What can a binder do with an aspartate that follows a run of mostly greasy residues? That acidic side chain is the most distinctive feature of this site on a LexA family protein from Pseudomonadota, a family best known for repressors of the bacterial DNA-damage response. The binder is a nanobody, which touches the target through its three variable loops, CDR1, CDR2 and CDR3. Every structure and every outcome described here comes from a prediction model; no assay has measured any of it.

The target's sequence: MTYGLTARQHHCLSSIRDHVERTGVPPSYDELCVALDVASKATVHRLIKALEERGHITRLVHHARSIALVDQAASSVNERVVA
The starting nanobody, which serves as the first baseline: QVQLVESGGGSVQAGGSLRLSCAASGNTSSINLFGWFRQAPGKEREGVAALFIPLGKTYYADSVKGRFTVSLDNAKNTVYLQMNSLKPEDTALYYCAARLRGTYGFLFEESAYNYWGQGTQVTVSA

The two are predicted to dock like this:
Amino acid sequence: MTYGLTARQHHCLSSIRDHVERTGVPPSYDELCVALDVASKATVHRLIKALEERGHITRLVHHARSIALVDQAASSVNERVVA
Amino acid sequence: QVQLVESGGGSVQAGGSLRLSCAASGNTSSINLFGWFRQAPGKEREGVAALFIPLGKTYYADSVKGRFTVSLDNAKNTVYLQMNSLKPEDTALYYCAARLRGTYGFLFEESAYNYWGQGTQVTVSA
Repeated sequence: MTYGLTARQHHCLSSIRDHVERTGVPPSYDELCVALDVASKATVHRLIKALEERGHITRLVHHARSIALVDQAASSVNERVVA
Repeated sequence: QVQLVESGGGSVQAGGSLRLSCAASGNTSSINLFGWFRQAPGKEREGVAALFIPLGKTYYADSVKGRFTVSLDNAKNTVYLQMNSLKPEDTALYYCAARLRGTYGFLFEESAYNYWGQGTQVTVSA
């Protein structure tokens, strides 16, 4: 069974991974708007929700940088439970 | 093609203010992101402030928040960096940079910017 990311969803995930790799922290929603050249935070919210539903990221409540990659500390826990 | 020309640099004492200007010319209607970067002697160039036109939002490095303000005069195609409460550690060569619509990359990544100015020197003495 294969569920694919759309090109836009894949680009969003890659941008999050690249940002974390370079800086050690996830990008904010505003930073993703800039990175993906989109004029709407609603678009980024939809992309993030799609990535979360597919298990690629989670969200940290009450954090300015709320996006977390599943394959970081929280990812290891999720992969043991989900996979 | 876009050309960027910075001006407004100079020497001031700590606590002083300067306003940098970056005049853009050429195909400026395609610009969607302006960035200000700086490079102190012996250090890597770092992002300082940015303006993302599609959202009308401004962004700042933590070291300059509350002291620096970026703004845009659309009629003159000129972006400004107002620098208040200057400190000796703000001494650097300041660069204006622009990214075209349809280009990807994060707001303080140098590789995200298509065009760069030559830089203007800011020197803050104790």

Residues are numbered sequentially along each chain. The aspartate is Asp37 of the target, and the greasy stretch before it includes Cys33, Val34, Ala35 and Leu36. In the starting model, the nanobody's Arg99 forms a salt bridge with Asp37, Phe52 and Leu55 cover Cys33, and Phe106 reaches a second area around the target's Ser15, His19, Pro27 and Glu31.

What happens when three CDR3 residues change together, as R99P + Y104L + E109Q? In the baseline, Arg99 pairs with Asp37 and its side chain hydrogen-bonds to the backbone of Val34. Tyr104 lies against His11, Leu36 and Asp37, while Glu109 forms a salt bridge with the target's Arg22. The design is predicted to impair binding severely, so the baseline stays. The model gives no reliable placement for the new side chains. Losing two charged partners at once is a likely reason, though the mutations cannot be judged separately.

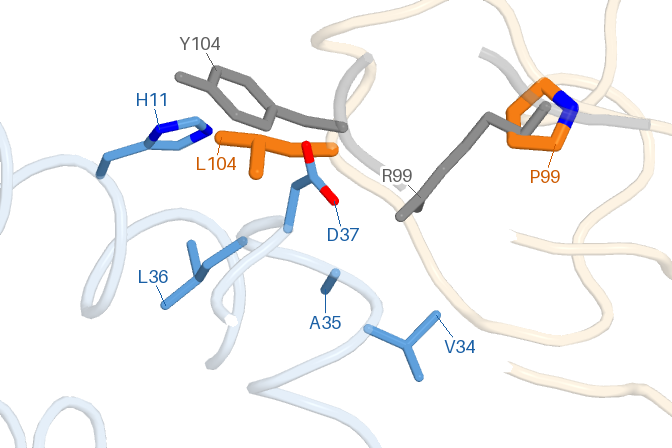
Close-up of Y104L and R99P, with the variant laid onto the earlier design's pose: old side chains gray, new ones orange, and target residues His11, Val34, Ala35, Leu36 and Asp37 blue. Here and below, any dashes link polar atoms that lie close in one sampled model; the description keeps to bonds found in a majority of the models.

Does L55V + Y104R + G105F suit the site? Leu55 in CDR2 touches Cys33 and Ala39, Tyr104 touches His11, Leu36 and Asp37, and Gly105 shares a backbone-to-backbone hydrogen bond with Ala35. Again the prediction is a large loss of binding, and nothing is carried forward. No trustworthy new contacts can be read. Putting a bulky phenylalanine where glycine sits close to the target may be part of the problem, but the design doesn't isolate it.

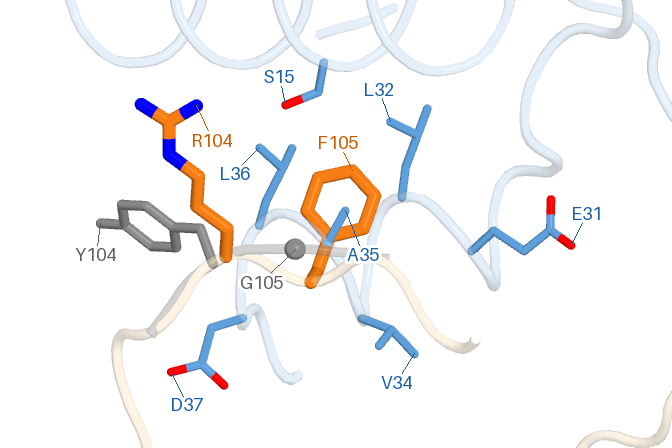
Close-up of Y104R and G105F, with the variant laid onto the earlier design's pose and target residues Ser15, Glu31, Leu32, Val34, Ala35, Leu36 and Asp37.

How does the interface respond to F52G + T103Y + L107F? Phe52 covers Cys33, Val34 and Asp37 from CDR2. In CDR3, Thr103 only grazes Asp37, and Leu107 rests on Val34. This design is predicted to impair binding by a wide margin, leaving the baseline in place. Its interface is not modelled with confidence. Glycine has no side chain to replace the phenylalanine's greasy cover, which may contribute, alongside whatever the other two mutations do.

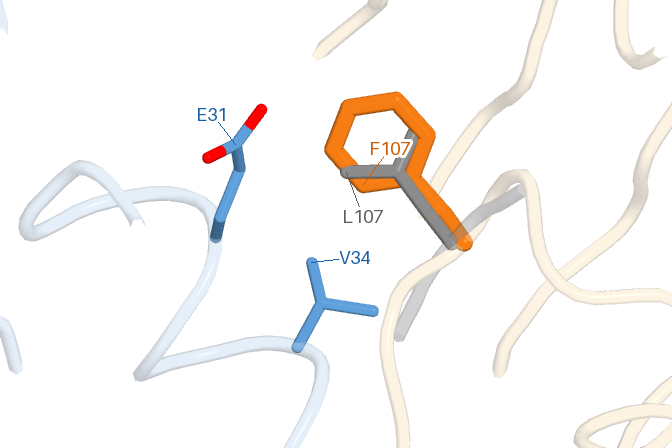
Close-up of L107F, with the variant laid onto the earlier design's pose and target residues Glu31 and Val34.

Can Y104S + F106L + L107F reshape the tip of CDR3? Tyr104 sits on His11, Leu36 and Asp37, Phe106 spans Ser15, His19, Pro27, Glu31 and Ala35, and Leu107 meets Val34. Binding is predicted to be worse, plainly though not drastically, and the baseline holds. The new contacts remain uncertain. Serine and leucine offer less surface than the two aromatic rings they replace, a plausible but unseparated cause.

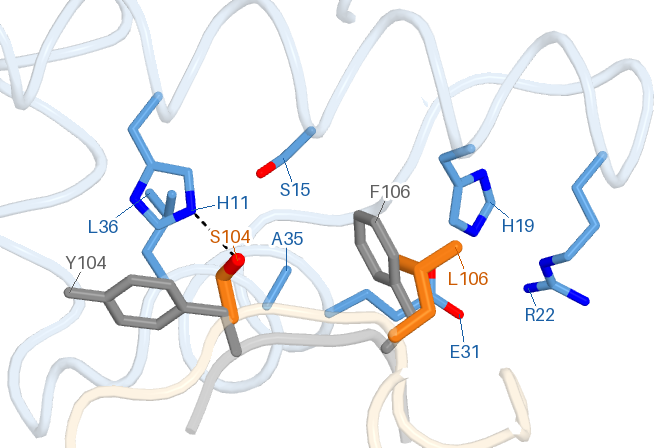
Close-up of F106L and Y104S, with target residues His11, Ser15, His19, Arg22, Glu31, Ala35 and Leu36.

What if only one residue changes, G102N? Gly102 uses its backbone to hydrogen-bond with Asp37. Predicted binding is about the same, so the mutation is not adopted. Asn102 keeps that backbone bond, while neighboring Tyr104 loses its contact with Asp37. Keeping the main interaction probably explains the small effect, since it does not depend on the side chain.

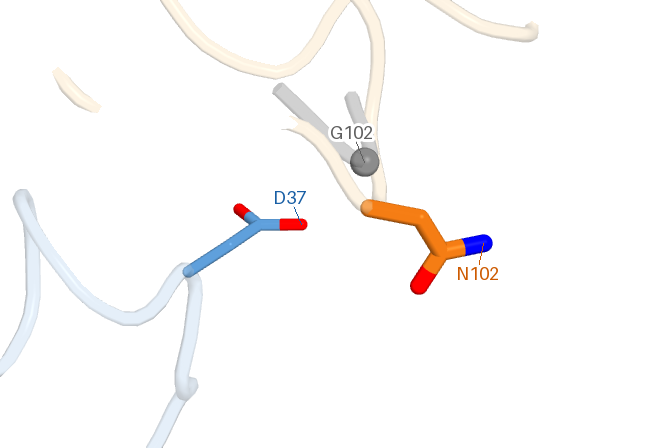
Close-up of G102N, with target residue Asp37.

What do N32T + F52M + L107I do across all three loops? Asn32 in CDR1 hydrogen-bonds to Asp37, Phe52 covers Cys33, Val34 and Asp37, and Leu107 touches Val34. The design is predicted to impair binding heavily, and the baseline is kept. The model settles on no dependable set of contacts. Swapping the flat phenylalanine for a flexible methionine could weaken the cover over Cys33 and Val34, but all three mutations share the result.

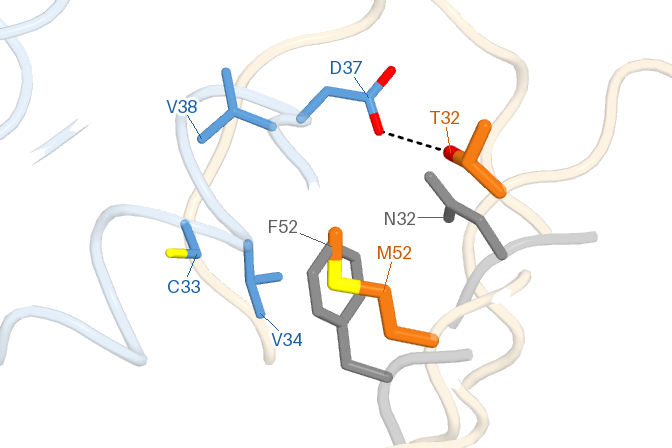
Close-up of F52M and N32T, with target residues Cys33, Val34, Asp37 and Val38.

How much rests on the arginine alone, tested by R99Q? Arg99 has its salt bridge to Asp37, its side-chain hydrogen bond to the Val34 backbone, and contact with Val34 itself. This single mutation is predicted to impair binding severely, and it is dropped. Gln99 has no confidently modelled contacts. Glutamine is polar but uncharged, so it cannot replace the salt bridge, which is the likeliest reason.

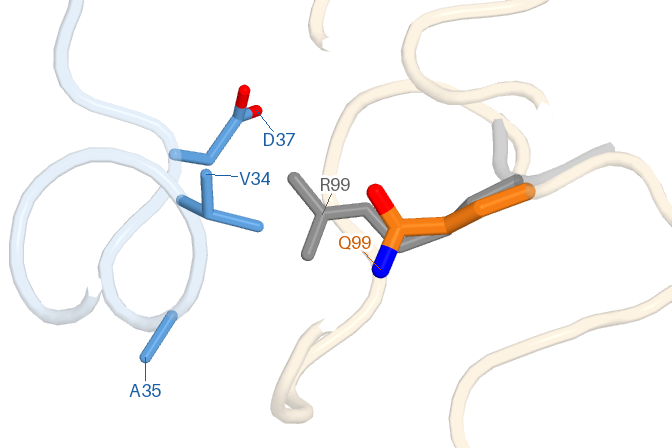
Close-up of R99Q, with target residues Val34, Ala35 and Asp37.

Would L55V + Y59W + R99N fare differently? Leu55 touches Cys33 and Ala39, Tyr59 in CDR2 touches Asp30 and Val34, and Arg99 has the roles just described. Predicted binding falls sharply, and the baseline is unchanged. No new contact is placed with confidence. Asparagine, like glutamine, has no charge to offer Asp37, which probably accounts for much of the loss; the two CDR2 mutations remain unresolved.

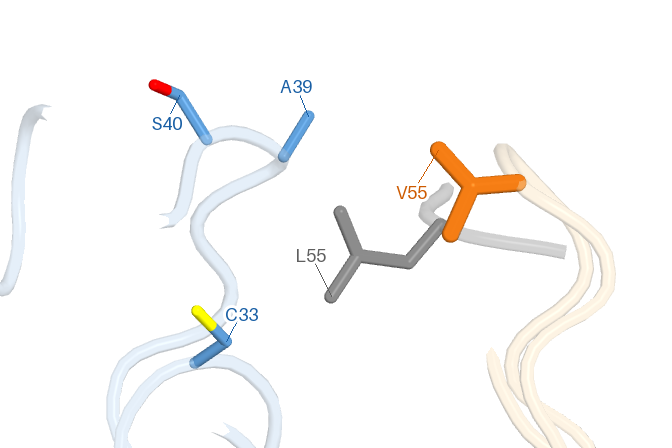
Close-up of L55V, with the variant laid onto the earlier design's pose and target residues Cys33, Ala39 and Ser40.

Can a positive charge stand in for the tyrosine, as in Y104R alone? Tyr104 rests on His11, Leu36 and Asp37. The predicted binding hardly moves, and the baseline keeps its tyrosine. Arg104 still lies against His11 but no longer touches Leu36 or Asp37. A long side chain can apparently preserve enough contact here to be tolerated.

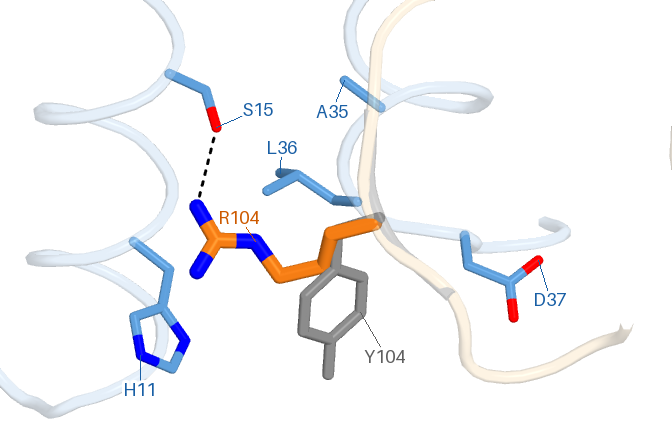
Close-up of Y104R, with target residues His11, Ser15, Ala35, Leu36 and Asp37.

And a negative charge at the same place, Y104D? The tyrosine being replaced has the same three neighbors, His11, Leu36 and Asp37. This time the mutation is predicted to impair binding clearly, and it is not kept. The contacts of Asp104 are uncertain. Placing a second acid near Asp37 would tend to cause repulsion, a reasonable inference for the drop.

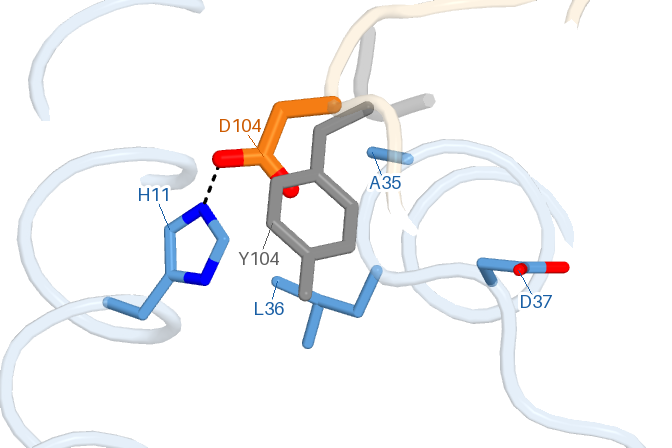
Close-up of Y104D, with target residues His11, Ala35, Leu36 and Asp37.

Is it enough to keep the charge and the ring, with R99K + Y104F + G105K? Arg99 pairs with Asp37 and bonds to the Val34 backbone, Tyr104 touches His11, Leu36 and Asp37, and Gly105 makes its backbone bond with Ala35. The design is predicted to impair binding greatly, so the baseline remains. Its new contacts can't be trusted. The first two mutations are conservative, so the long lysine in place of Gly105 is a suspect, though not a proven one.

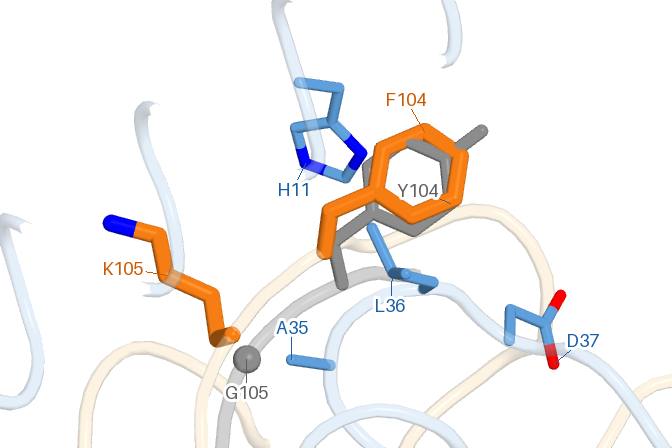
Close-up of Y104F and G105K, with target residues His11, Ala35, Leu36 and Asp37.

What if the large ring at the tip becomes a charge, F106R? Phe106 covers Ser15, His19, Pro27, Glu31 and Ala35. The mutation is predicted to improve binding by a large step and becomes part of the new baseline. Arg106 forms a salt bridge with Asp18 and touches His19 and Arg22, though it also puts one positive charge near another at Arg22. Glu109 loses its salt bridge with Arg22 and now sits near the like-charged Asp18, and Tyr104 no longer meets Asp37. The new pairing with Asp18 probably outweighs these costs.

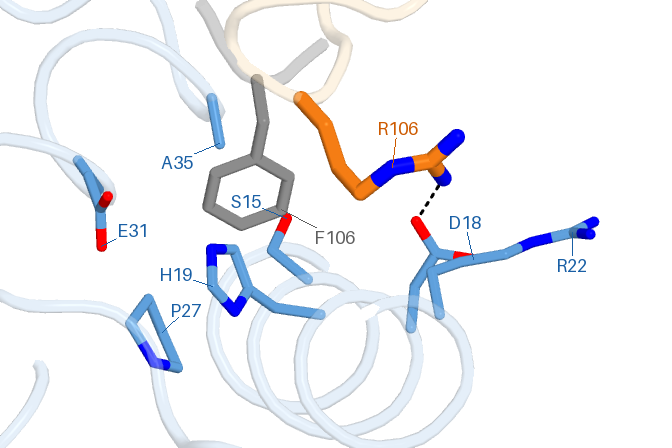
Close-up of F106R, with target residues Ser15, Asp18, His19, Arg22, Pro27, Glu31 and Ala35.

How does this baseline take L55A + Y59F + L107W? Leu55 touches Cys33 and Ala39, Tyr59 touches Asp30 and Val34, and Leu107 touches Val34. The design is predicted to impair binding severely, and none of it is kept. No reliable contacts emerge. Tryptophan is much larger than leucine and may not fit against Val34, but that remains a guess among three mutations.

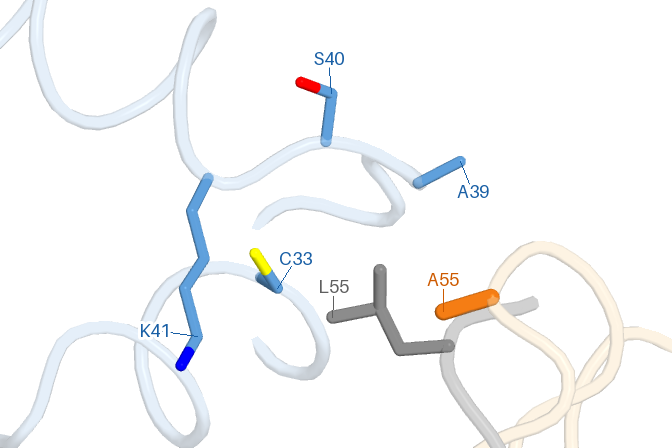
Close-up of L55A, with target residues Cys33, Ala39, Ser40 and Lys41.

What about L55G + Y59F + E109R? Leu55 and Tyr59 have the contacts just described, while Glu109 lies uncomfortably near Asp18, acid beside acid. Here the mutations are predicted to improve binding, and all three enter the baseline. Gly55 has no steady target contact, Phe59 touches Asp30, Glu31 and Val34, and Arg109 forms a salt bridge with Asp18. Tyr104 also regains Asp37. Replacing a like charge with an opposite one is the clearest likely benefit, though the gain belongs to the set.

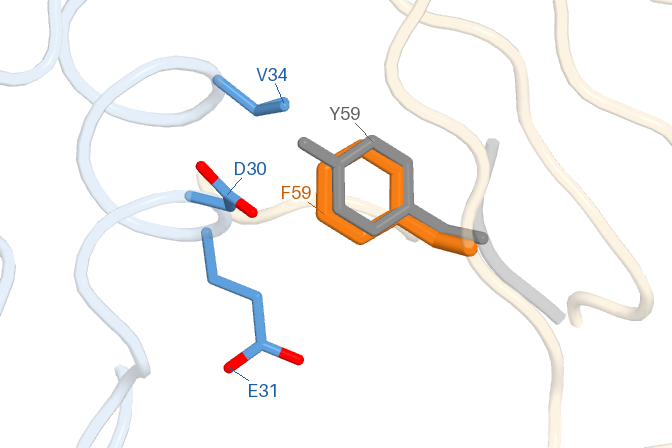
Close-up of Y59F, with target residues Asp30, Glu31 and Val34.

Does the site accept F59Y + T103I + R106F? Phe59 touches Asp30, Glu31 and Val34, Thr103 grazes Asp37, and Arg106 is paired with Asp18 while touching His19 and Arg22. The design is predicted to impair binding by a large amount, so the baseline stands. Tyr59 keeps Asp30 and Val34, Ile103 still only grazes Asp37, and Phe106 covers Ser15, His19, Pro27, Glu31 and Ala35. Arg109 gains contact with Arg22, but Lys57 loses Asp30. These modest shifts don't fully explain so large a fall.

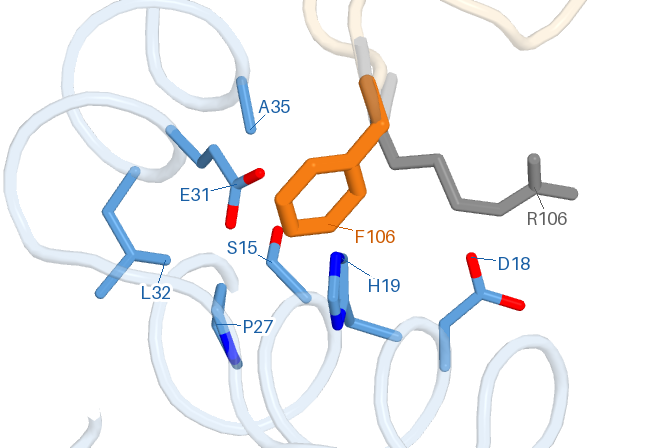
Close-up of R106F, with target residues Ser15, Asp18, His19, Pro27, Glu31, Leu32 and Ala35.

Does R106F behave the same in other company, as N32W + R106F + L107P? Asn32 hydrogen-bonds to Asp37, Arg106 pairs with Asp18, and Leu107 rests on Val34. This combination is predicted to improve binding and becomes the baseline. Trp32 spreads over Asp37, Val38 and Ala39, Phe106 covers Ser15, His19, Pro27, Glu31, Leu32 and Ala35, and Pro107 keeps Val34. Lys57 also reaches Cys33, and Arg109 touches Arg22. The added aromatic surface probably helps, but credit is shared.

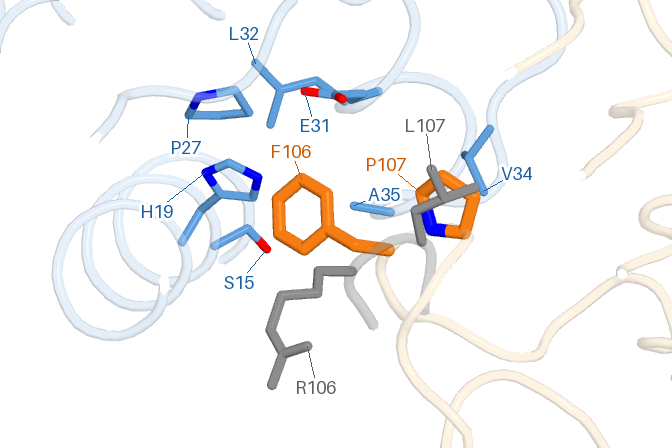
Close-up of R106F and L107P, with target residues Ser15, His19, Pro27, Glu31, Leu32, Val34 and Ala35.

Can the new baseline spare its older anchors, as in R99M + T103N + Y104S? Arg99 has its salt bridge to Asp37 and its hold on Val34, Thr103 grazes Asp37, and Tyr104 covers His11, Leu36 and Asp37. The mutations are predicted to impair binding drastically, and they are discarded. Met99 merely brushes Val34, Asn103 only skims Asp37, and Ser104 has slight contact with His11 and Ala35. Lys57 loses Cys33 too. The missing charge pair and lost ring surface are the likely causes.

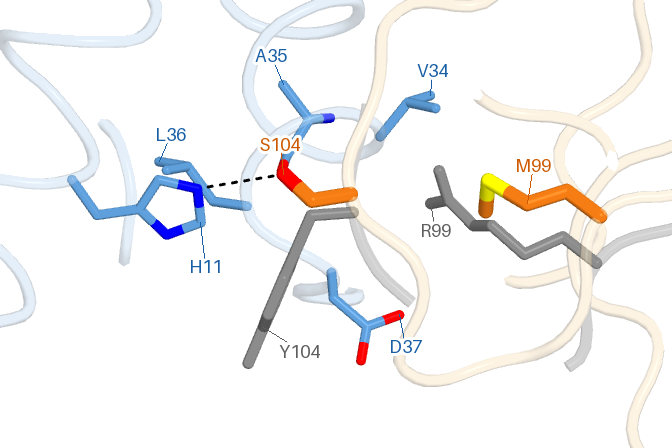
Close-up of Y104S and R99M, with target residues His11, Val34, Ala35, Leu36 and Asp37.

Is the proline itself important, judged by P107S alone? Pro107 rests on Val34. The single mutation is predicted to impair binding severely, and the baseline keeps proline. Ser107 has no dependable modelled contact. A small polar side chain is a poorer match for greasy Val34, which may be the reason.

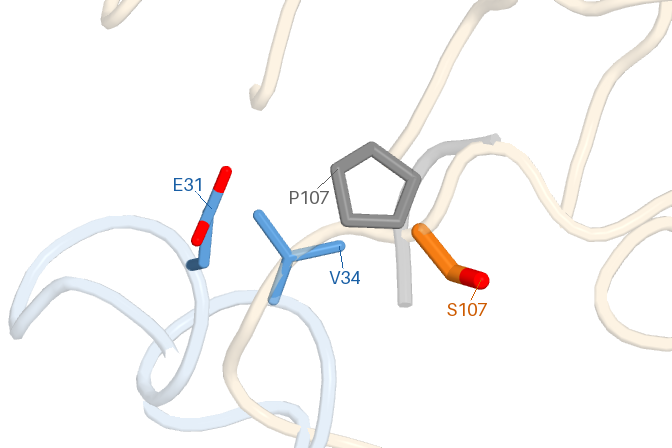
Close-up of P107S, with the variant laid onto the earlier design's pose and target residues Glu31 and Val34.

Which design leads in the end? It is the baseline that carries N32W + L55G + Y59F + L107P + E109R relative to the start, with Phe106 restored. Its interface is modelled with confidence, and its predicted binding is far better than that of the starting nanobody.

The final nanobody: QVQLVESGGGSVQAGGSLRLSCAASGNTSSIWLFGWFRQAPGKEREGVAALFIPGGKTFYADSVKGRFTVSLDNAKNTVYLQMNSLKPEDTALYYCAARLRGTYGFPFRESAYNYWGQGTQVTVSA

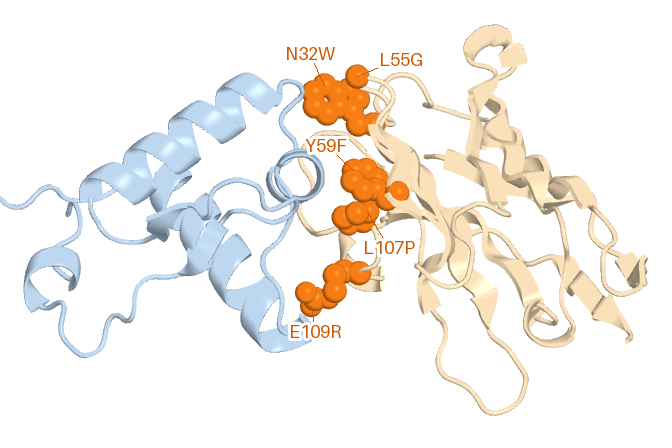
The whole final complex, with the target in pale blue, the binder in pale orange, and side chains that differ from the start shown as orange spheres.

So what does this target want from a binder? The predictions most firmly favor arginine at position 99, facing Asp37 and Val34: glutamine alone is costly there, and every other replacement appears only in failed combinations. Position 104 favors tyrosine, tolerates arginine and disfavors aspartate. Position 107 favors a greasy residue against Val34; proline clearly beats serine in the final setting, but its advantage over leucine is not isolated.

Position 106 depends on its surroundings. Arginine helps when Glu109 is present, whereas phenylalanine belongs to the final design, where Arg109 takes over the pairing with Asp18. Tryptophan at 32 and phenylalanine at 59 are supported only as parts of successful groups. Phe52 and Gly105 are best left alone, with some doubt, since their replacements fail only in company. Gly102 matters mainly through its backbone. Above all, the predictions favor positive charge near Asp37 and Asp18, greasy or aromatic cover around Val34, and no added acid beside the target's own.